# Fitting a minibinder to a Flavobacteriaceae SRPBCC protein

Exposed aromatic and aliphatic side chains lie close to lysines and an arginine at this site on a ligand-binding SRPBCC domain-containing protein from Flavobacteriaceae. A binder has to cover the oily surface without stranding the nearby charges away from water. All structures and outcomes here are computed rather than measured, with binding judged by a model's score for the interface.

Target sequence: MTKLQFKTLIHSPINQVFDLSRNIDFHMLSAKQTNEKAIAGRTSGLIQLNETVTWRGKHFGFYIHHQSAISQFNYPYSFTDEMVQGKFIHFKHLHIFKEVTNGTLMTDIVEYDVPYGPIGRIFDYFLLKKHLTRFLKKRNQSLKFYLETNCKVEIKTTT

Starting minibinder, 91 residues: MSDDEEEEEQENEDAALFLLILKKFLQIVFKAYKEYGDLTDEDALEYIARRLRRAIRRLLREGEKNISPENREFFEEMYEDFLDDDEEEEE

Predicted starting complex, target first:
Amino acid sequence: MTKLQFKTLIHSPINQVFDLSRNIDFHMLSAKQTNEKAIAGRTSGLIQLNETVTWRGKHFGFYIHHQSAISQFNYPYSFTDEMVQGKFIHFKHLHIFKEVTNGTLMTDIVEYDVPYGPIGRIFDYFLLKKHLTRFLKKRNQSLKFYLETNCKVEIKTTT
Amino acid sequence: MSDDEEEEEQENEDAALFLLILKKFLQIVFKAYKEYGDLTDEDALEYIARRLRRAIRRLLREGEKNISPENREFFEEMYEDFLDDDEEEEE
């Protein structure tokens, strides 16, 4: 089992950080390098408890499908998405939000296992873990940048 | 819709690129297993890291015409994240 943990300080109110973290439209906007698309389940807006979304994204040159469900939800302090169907044996992403003096401390805890025994574990050690770490760090920096500098950009629809 | 053929061609090139990397990766892993007998051995892991880093460097040099900007950035970041590999570059 592989575990990733990230802590990100975001100078924005906890409710805004929580809601953007579960915003399907923002994820698609910010994940350009993988060209993430929500293709089934809830495909826009703010994902909620017991809802699913099926992501199609490019990883290692291939489009991969990954269906997630929100299995735990405690607004605005935490939520968990878990893989329902995809390429992992299991995949769980716990999102934790804590109010701090100058904003919100967002903690991401990701746990997963890969198939194919020792070959899968070597692939994880050299390639997959590095890829996921960069993918998630870029996601977190995008959230931080948007919330701290451009909270009004591109979310307005005009007539 | 006029862009569908160009996008499909780029997707095919991306897939071929990653299949080449996966083939090299599996060859390196197989050789490491034959040499060390145990893929958890520190020497086996160092062998894999050095050979994979060298393979990625060669890919970045030789595949410049066939690599999308997004994939080039990905492999460049991977190359920088690996263990230091100062072995000779191959032509």

Each design mutates the binder and is compared with the baseline, the best design up to that point.

## 1. p.Leu22Phe/p.Leu45Lys

Leu22 sits in binder helix 1 and Leu45 in helix 2. The starting design cannot be placed reliably on the target, so neither has assignable contacts. Together the mutations are expected to enhance affinity greatly, and this design becomes the baseline.

Phe22 nestles against target Phe60, Phe123 and Leu127, while Lys45 lies against target Tyr125. The ring plausibly fills a hydrophobic gap, and lysine can offer its aliphatic stem while keeping its charge solvated, but their contributions cannot be separated.

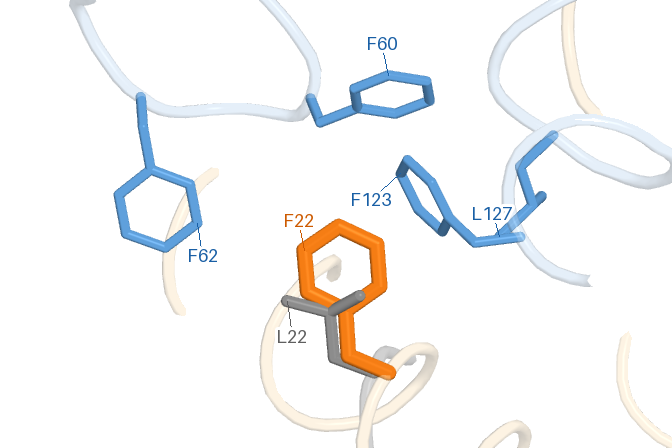
The p.Leu22Phe mutation beside target Phe60, Phe62, Phe123 and Leu127, with the old side chain gray, the new one orange and target residues blue. Dashes in these pictures mark polar contacts in a single prediction; a bond that most other predictions lack is treated as absent in the text.

## 2. p.Ile48Val

Ile48, in helix 2, rests on target Phe126. Shortening it is predicted to be harmful. Valine still reaches that ring, but binder Phe22 loses target Phe60 and Leu127, and binder Phe18 loses target Gly61. The missing carbon may loosen packing across the helices.

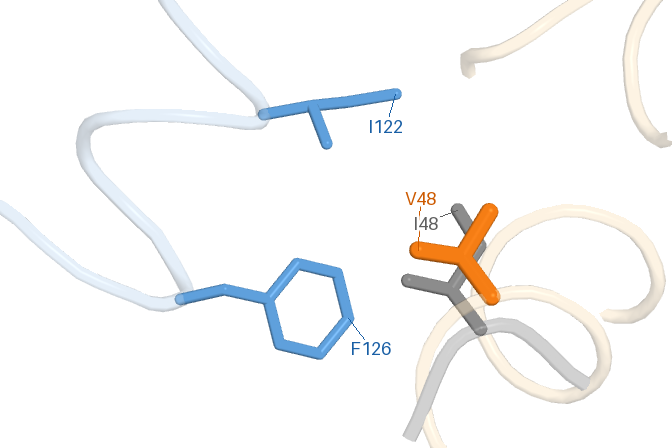
Position 48 in p.Ile48Val, with target Ile122 and Phe126.

## 3. p.Phe74Tyr

Phe74, in helix 3, contacts target Phe60, His131 and Arg134. The tyrosine version is a better predicted binder and takes over as the baseline.

Tyr74 keeps those contacts, adds target Lys130 and hydrogen-bonds to the backbone of target Leu127, although binder Phe82 leaves Lys130. The hydroxyl probably supplies a polar anchor without sacrificing the ring's packing.

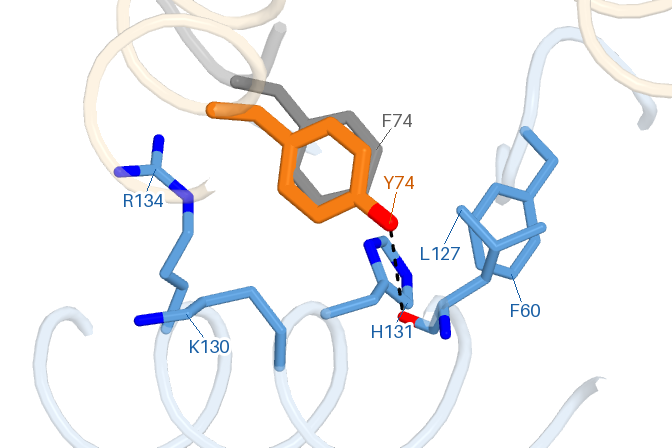
The p.Phe74Tyr mutation among target Phe60, Leu127, Lys130, His131 and Arg134.

## 4. p.Phe18Leu

Phe18, in helix 1, leans on target Phe60. Leucine here is expected to reduce affinity sharply. It still touches Phe60, but binder Glu11, Phe22 and Glu73 lose their links to target Tyr63, Leu127 and Lys138, respectively. A flat ring may seat the helix in a way that a branched chain cannot.

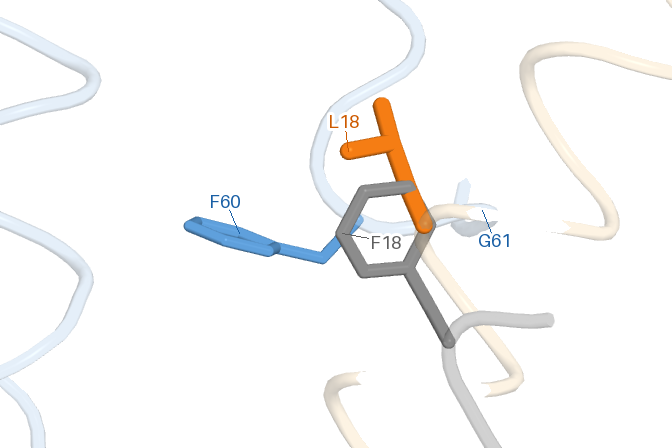
A view of p.Phe18Leu near target Phe60 and Gly61.

## 5. p.Leu39Met/p.Phe82Tyr

Loop residue Leu39 touches target Ile122, and Phe82 in helix 3 touches target Phe126. The double mutant is far inferior by the score.

Met39 retains Ile122, whereas Tyr82 lies against target Lys130, and binder Ala49 and Leu52 also come off Phe126. Uncovering that ring may be the cost, though neither mutation can be blamed alone.

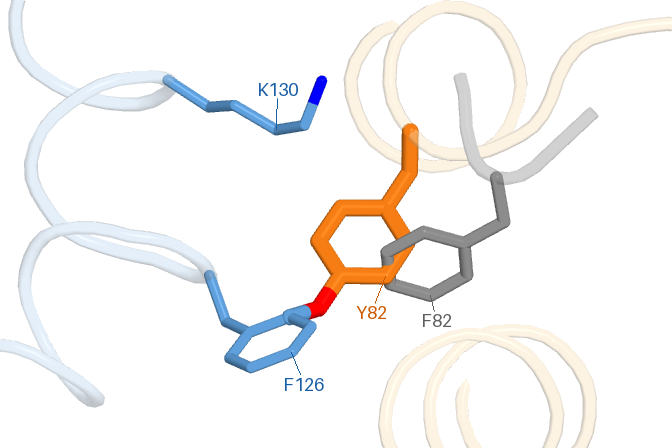
The p.Phe82Tyr mutation with target Phe126 and Lys130.

## 6. p.Glu89Asp

Glu89, in the binder's acidic tail, only grazes target Lys137. Aspartate is expected to hurt badly. It has no lasting partner, and distant contacts disappear, including binder Leu39 with target Ile122. The local contacts do not explain so large an effect from a mutation that preserves charge.

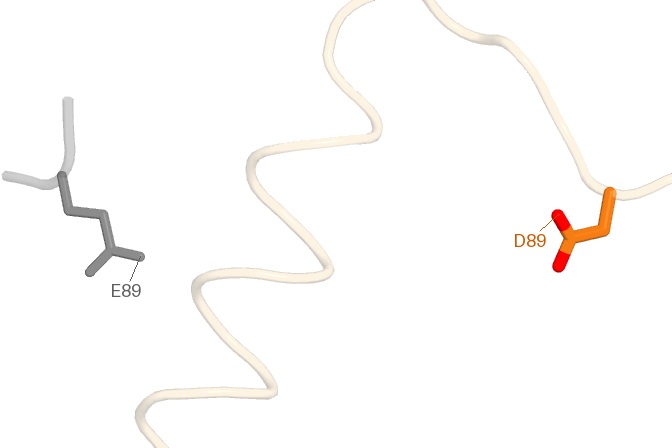
The p.Glu89Asp site, with the old binder overlaid on the new pose and no target residue near enough to draw.

## 7. p.Tyr74Asp

Tyr74 lies among target Phe60, Lys130, His131 and Arg134 and bonds to the Leu127 backbone. Replacing it with aspartate gives a much poorer predicted binder.

The pose moves, leaving Asp74 just brushing target Gln33. Binder Glu77 and Asp81 form new salt bridges, but hydrophobic contacts with target Phe60 and Phe126 are lost. A short carboxylate apparently cannot stand in for the ring, even beside basic residues.

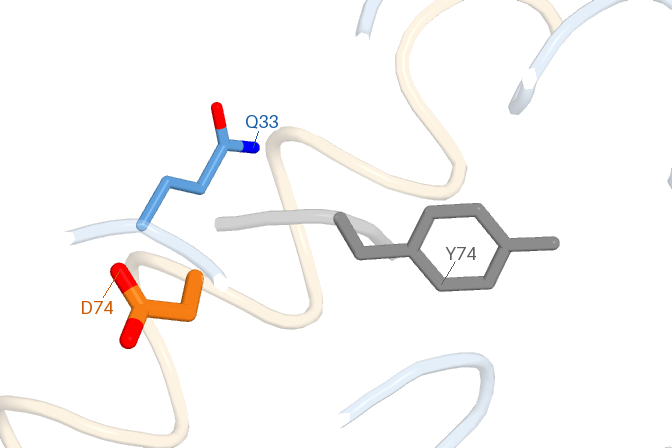
The p.Tyr74Asp mutation and target Gln33, with the old binder superposed on the new pose.

## 8. p.Glu91Gln

The binder's last residue, Glu91, makes glancing contact with target Lys7 and Gln141. Neutralizing its side chain is predicted to be very harmful. Gln91 finds no stable partner, and binder Glu73 loses its salt bridge to target Arg134. Weaker electrostatic attraction is possible, but such marginal contacts leave the size of the loss unexplained.

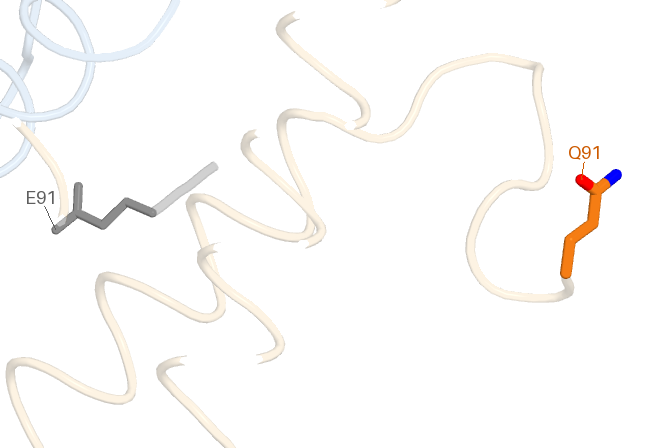
The p.Glu91Gln site, with the old binder placed on the new pose and no target residue in drawing range.

## 9. p.Asp14Ser/p.Phe18Leu

In helix 1, Asp14 forms a salt bridge with target Lys58, and Phe18 contacts target Phe60. The pair of mutations is expected to reduce affinity substantially.

The binder repositions, with Ser14 skimming target Gln33 and Leu18 still on Phe60. Serine cannot preserve the ion pair, but Leu18 alone already carries a large predicted penalty, so the serine's share is unknown.

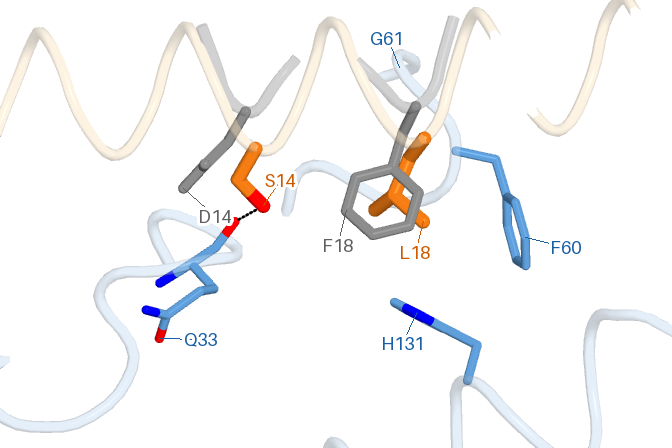
Both mutations of p.Asp14Ser/p.Phe18Leu with target Gln33, Phe60, Gly61 and His131, the old binder overlaid on the new pose.

## 10. p.Ala49Thr

Ala49, in helix 2, sits against target Phe126. Threonine is inferior by the score. In a shifted pose it hardly reaches Phe126, and binder Leu52 loses that ring too. A branched, polar side chain is probably awkward where the helix approaches so closely.

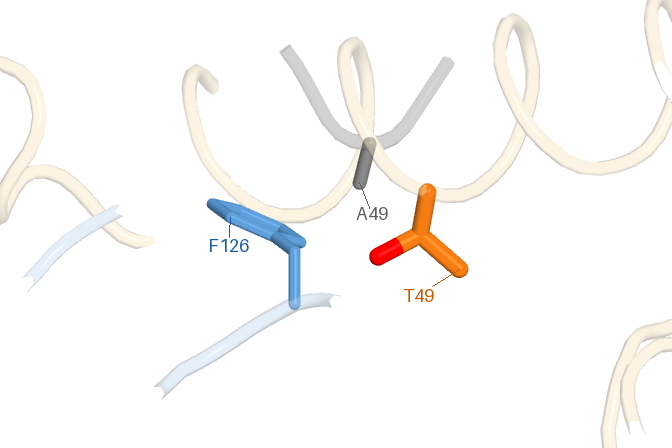
The p.Ala49Thr mutation next to target Phe126.

## 11. p.Tyr74Val

This design returns to Tyr74, with its packing around target Phe60 and His131 and its backbone hydrogen bond. Valine is expected to hurt severely. It holds no consistent contact, and the binder settles differently, pulling its Phe22 off target Phe60 and Leu127. Hydrophobicity without the ring's reach seems insufficient.

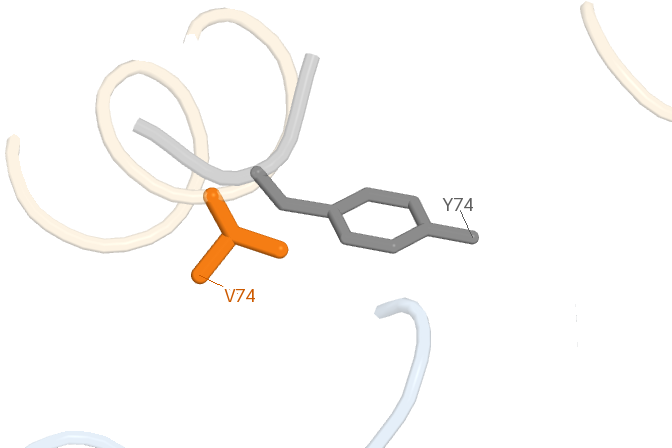
The p.Tyr74Val site, showing the old binder on the new pose, with no target residue close enough to include.

## 12. p.Glu73Tyr

Glu73, in helix 3, forms salt bridges with target Arg134 and Lys138. With tyrosine, the design is a far poorer predicted binder. Tyr73 engages nothing steadily and the pose changes, suggesting that the paired charges help hold helix 3 in place.

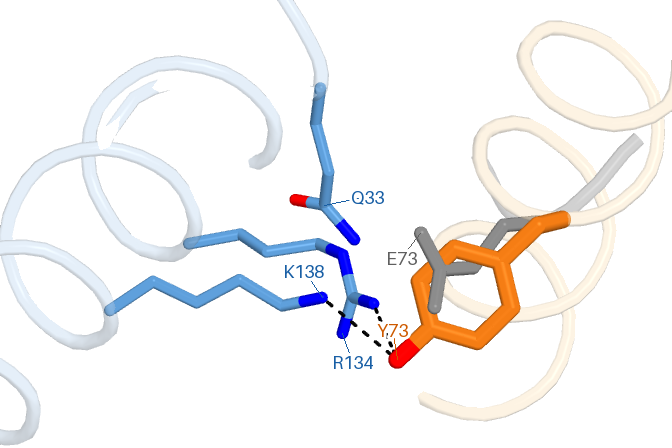
The p.Glu73Tyr mutation with target Gln33, Arg134 and Lys138, the old binder superposed on the new pose.

## 13. p.Glu89Lys

Here the tail's Glu89, which lightly touches target Lys137, has its charge reversed. This is predicted to be strongly harmful. Lys89 has no steady partner, and binder Tyr74 loses its hydrogen bond and part of its packing. Repulsion could contribute, but aspartate also fares badly, so charge alone cannot explain this position.

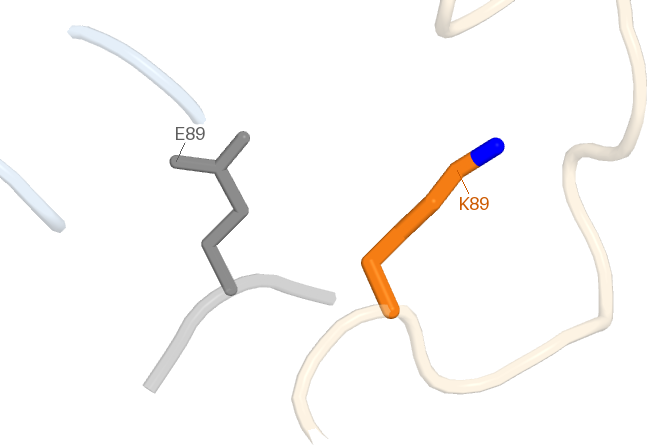
The p.Glu89Lys site, with the old binder laid over the new pose and no target residue near enough to show.

## 14. p.Gln10Arg/p.Arg57Lys

Neither Gln10 in helix 1 nor Arg57 in helix 2 has a persistent target contact. The combination is expected to reduce affinity. The new residues also stay clear, yet binder Glu73 loses its bridge to target Arg134 and binder Tyr74 leaves target Phe60. No direct interaction accounts for this.

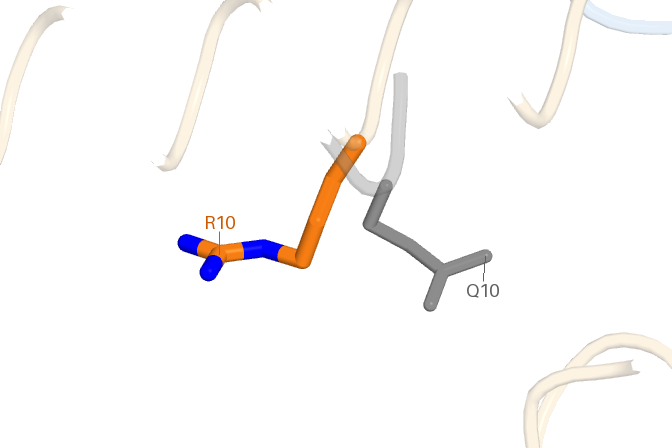
The p.Gln10Arg site, with no target residue within drawing distance.

## 15. p.Phe18Ile/p.Tyr74Ile

Binder Phe18 and Tyr74 both touch target Phe60, and Tyr74 also engages the target helix from Leu127 to Arg134. The double isoleucine mutant is greatly inferior by the score. No reliable pose emerges, so contacts cannot be assigned. The result agrees with the earlier ring removals at each position, without apportioning the loss.

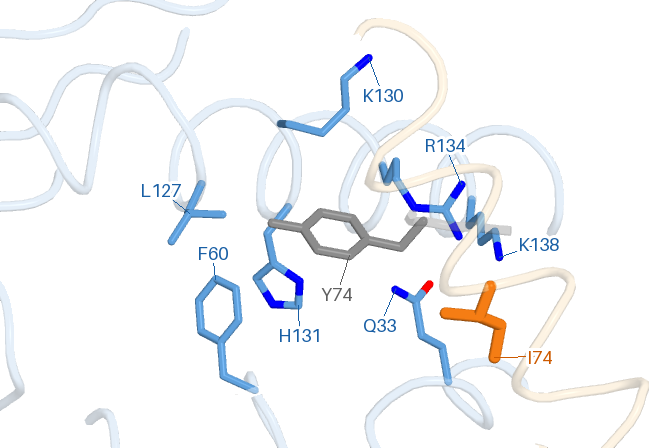
The p.Tyr74Ile mutation, with the variant laid onto the earlier pose near target Phe60, Leu127, Lys130, His131 and Arg134.

## 16. p.Glu11Asp

Glu11, in helix 1, hydrogen-bonds to target Tyr63. Shortening it is expected to help, and this design becomes the baseline.

Asp11 keeps the hydrogen bond, packs against Tyr63 and gains a salt bridge to target Lys58. Binder Glu7 also picks up a hydrogen bond to target Asn35. The shorter chain likely positions its carboxylate to serve both partners.

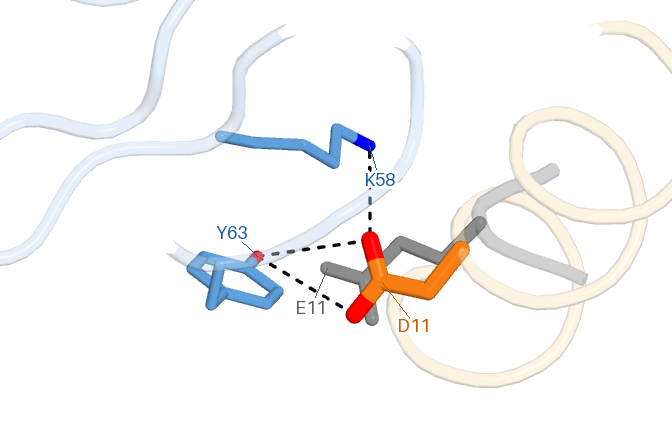
The p.Glu11Asp mutation beside target Lys58 and Tyr63.

## What the target wants from a binder

The best design carries p.Glu11Asp/p.Leu22Phe/p.Leu45Lys/p.Phe74Tyr. It is a far better predicted binder than the start, with a confidently modelled interface.

Final sequence: MSDDEEEEEQDNEDAALFLLIFKKFLQIVFKAYKEYGDLTDEDAKEYIARRLRRAIRRLLREGEKNISPENREYFEEMYEDFLDDDEEEEE

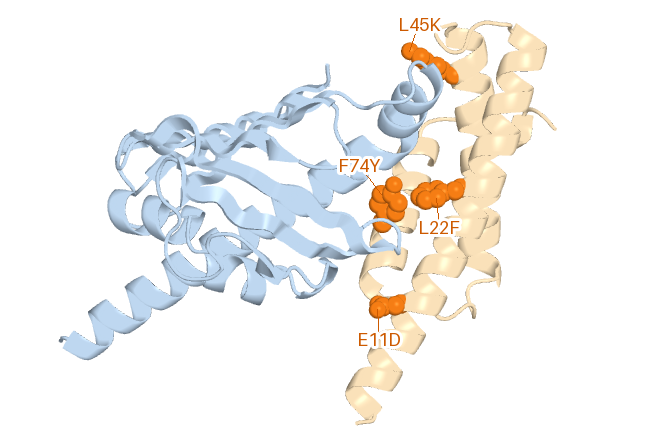
The final complex, with the target pale blue, the binder pale orange and side chains that differ from the start as orange spheres.

The predictions favor an aromatic center. Binder Phe18, Phe22 and Tyr74 converge on target Phe60, and position 74 does best with both a ring and a hydroxyl. Binder Phe25, never varied, spans target Ile122, Phe123, Phe126 and Leu127. On helix 2, Ile48, a small Ala49 and Leu52 cover target Phe126, while Lys45 lies along target Ile122 and Tyr125.

Around this center, they favor well-placed acids. Binder Asp11 and Asp14 meet target Lys58, Glu70 and Glu73 bridge target Arg134 and Lys138, Glu77 pairs with target Arg134, and Asp81 with target Lys130. Only positions 11 and 73 among these are tested alone.

They argue against removing the rings at binder positions 18 and 74, shrinking 48, putting threonine at 49 or giving up the acid at 73. They also favor retaining the tail's Glu89 and Glu91, although the modelled contacts do not say why.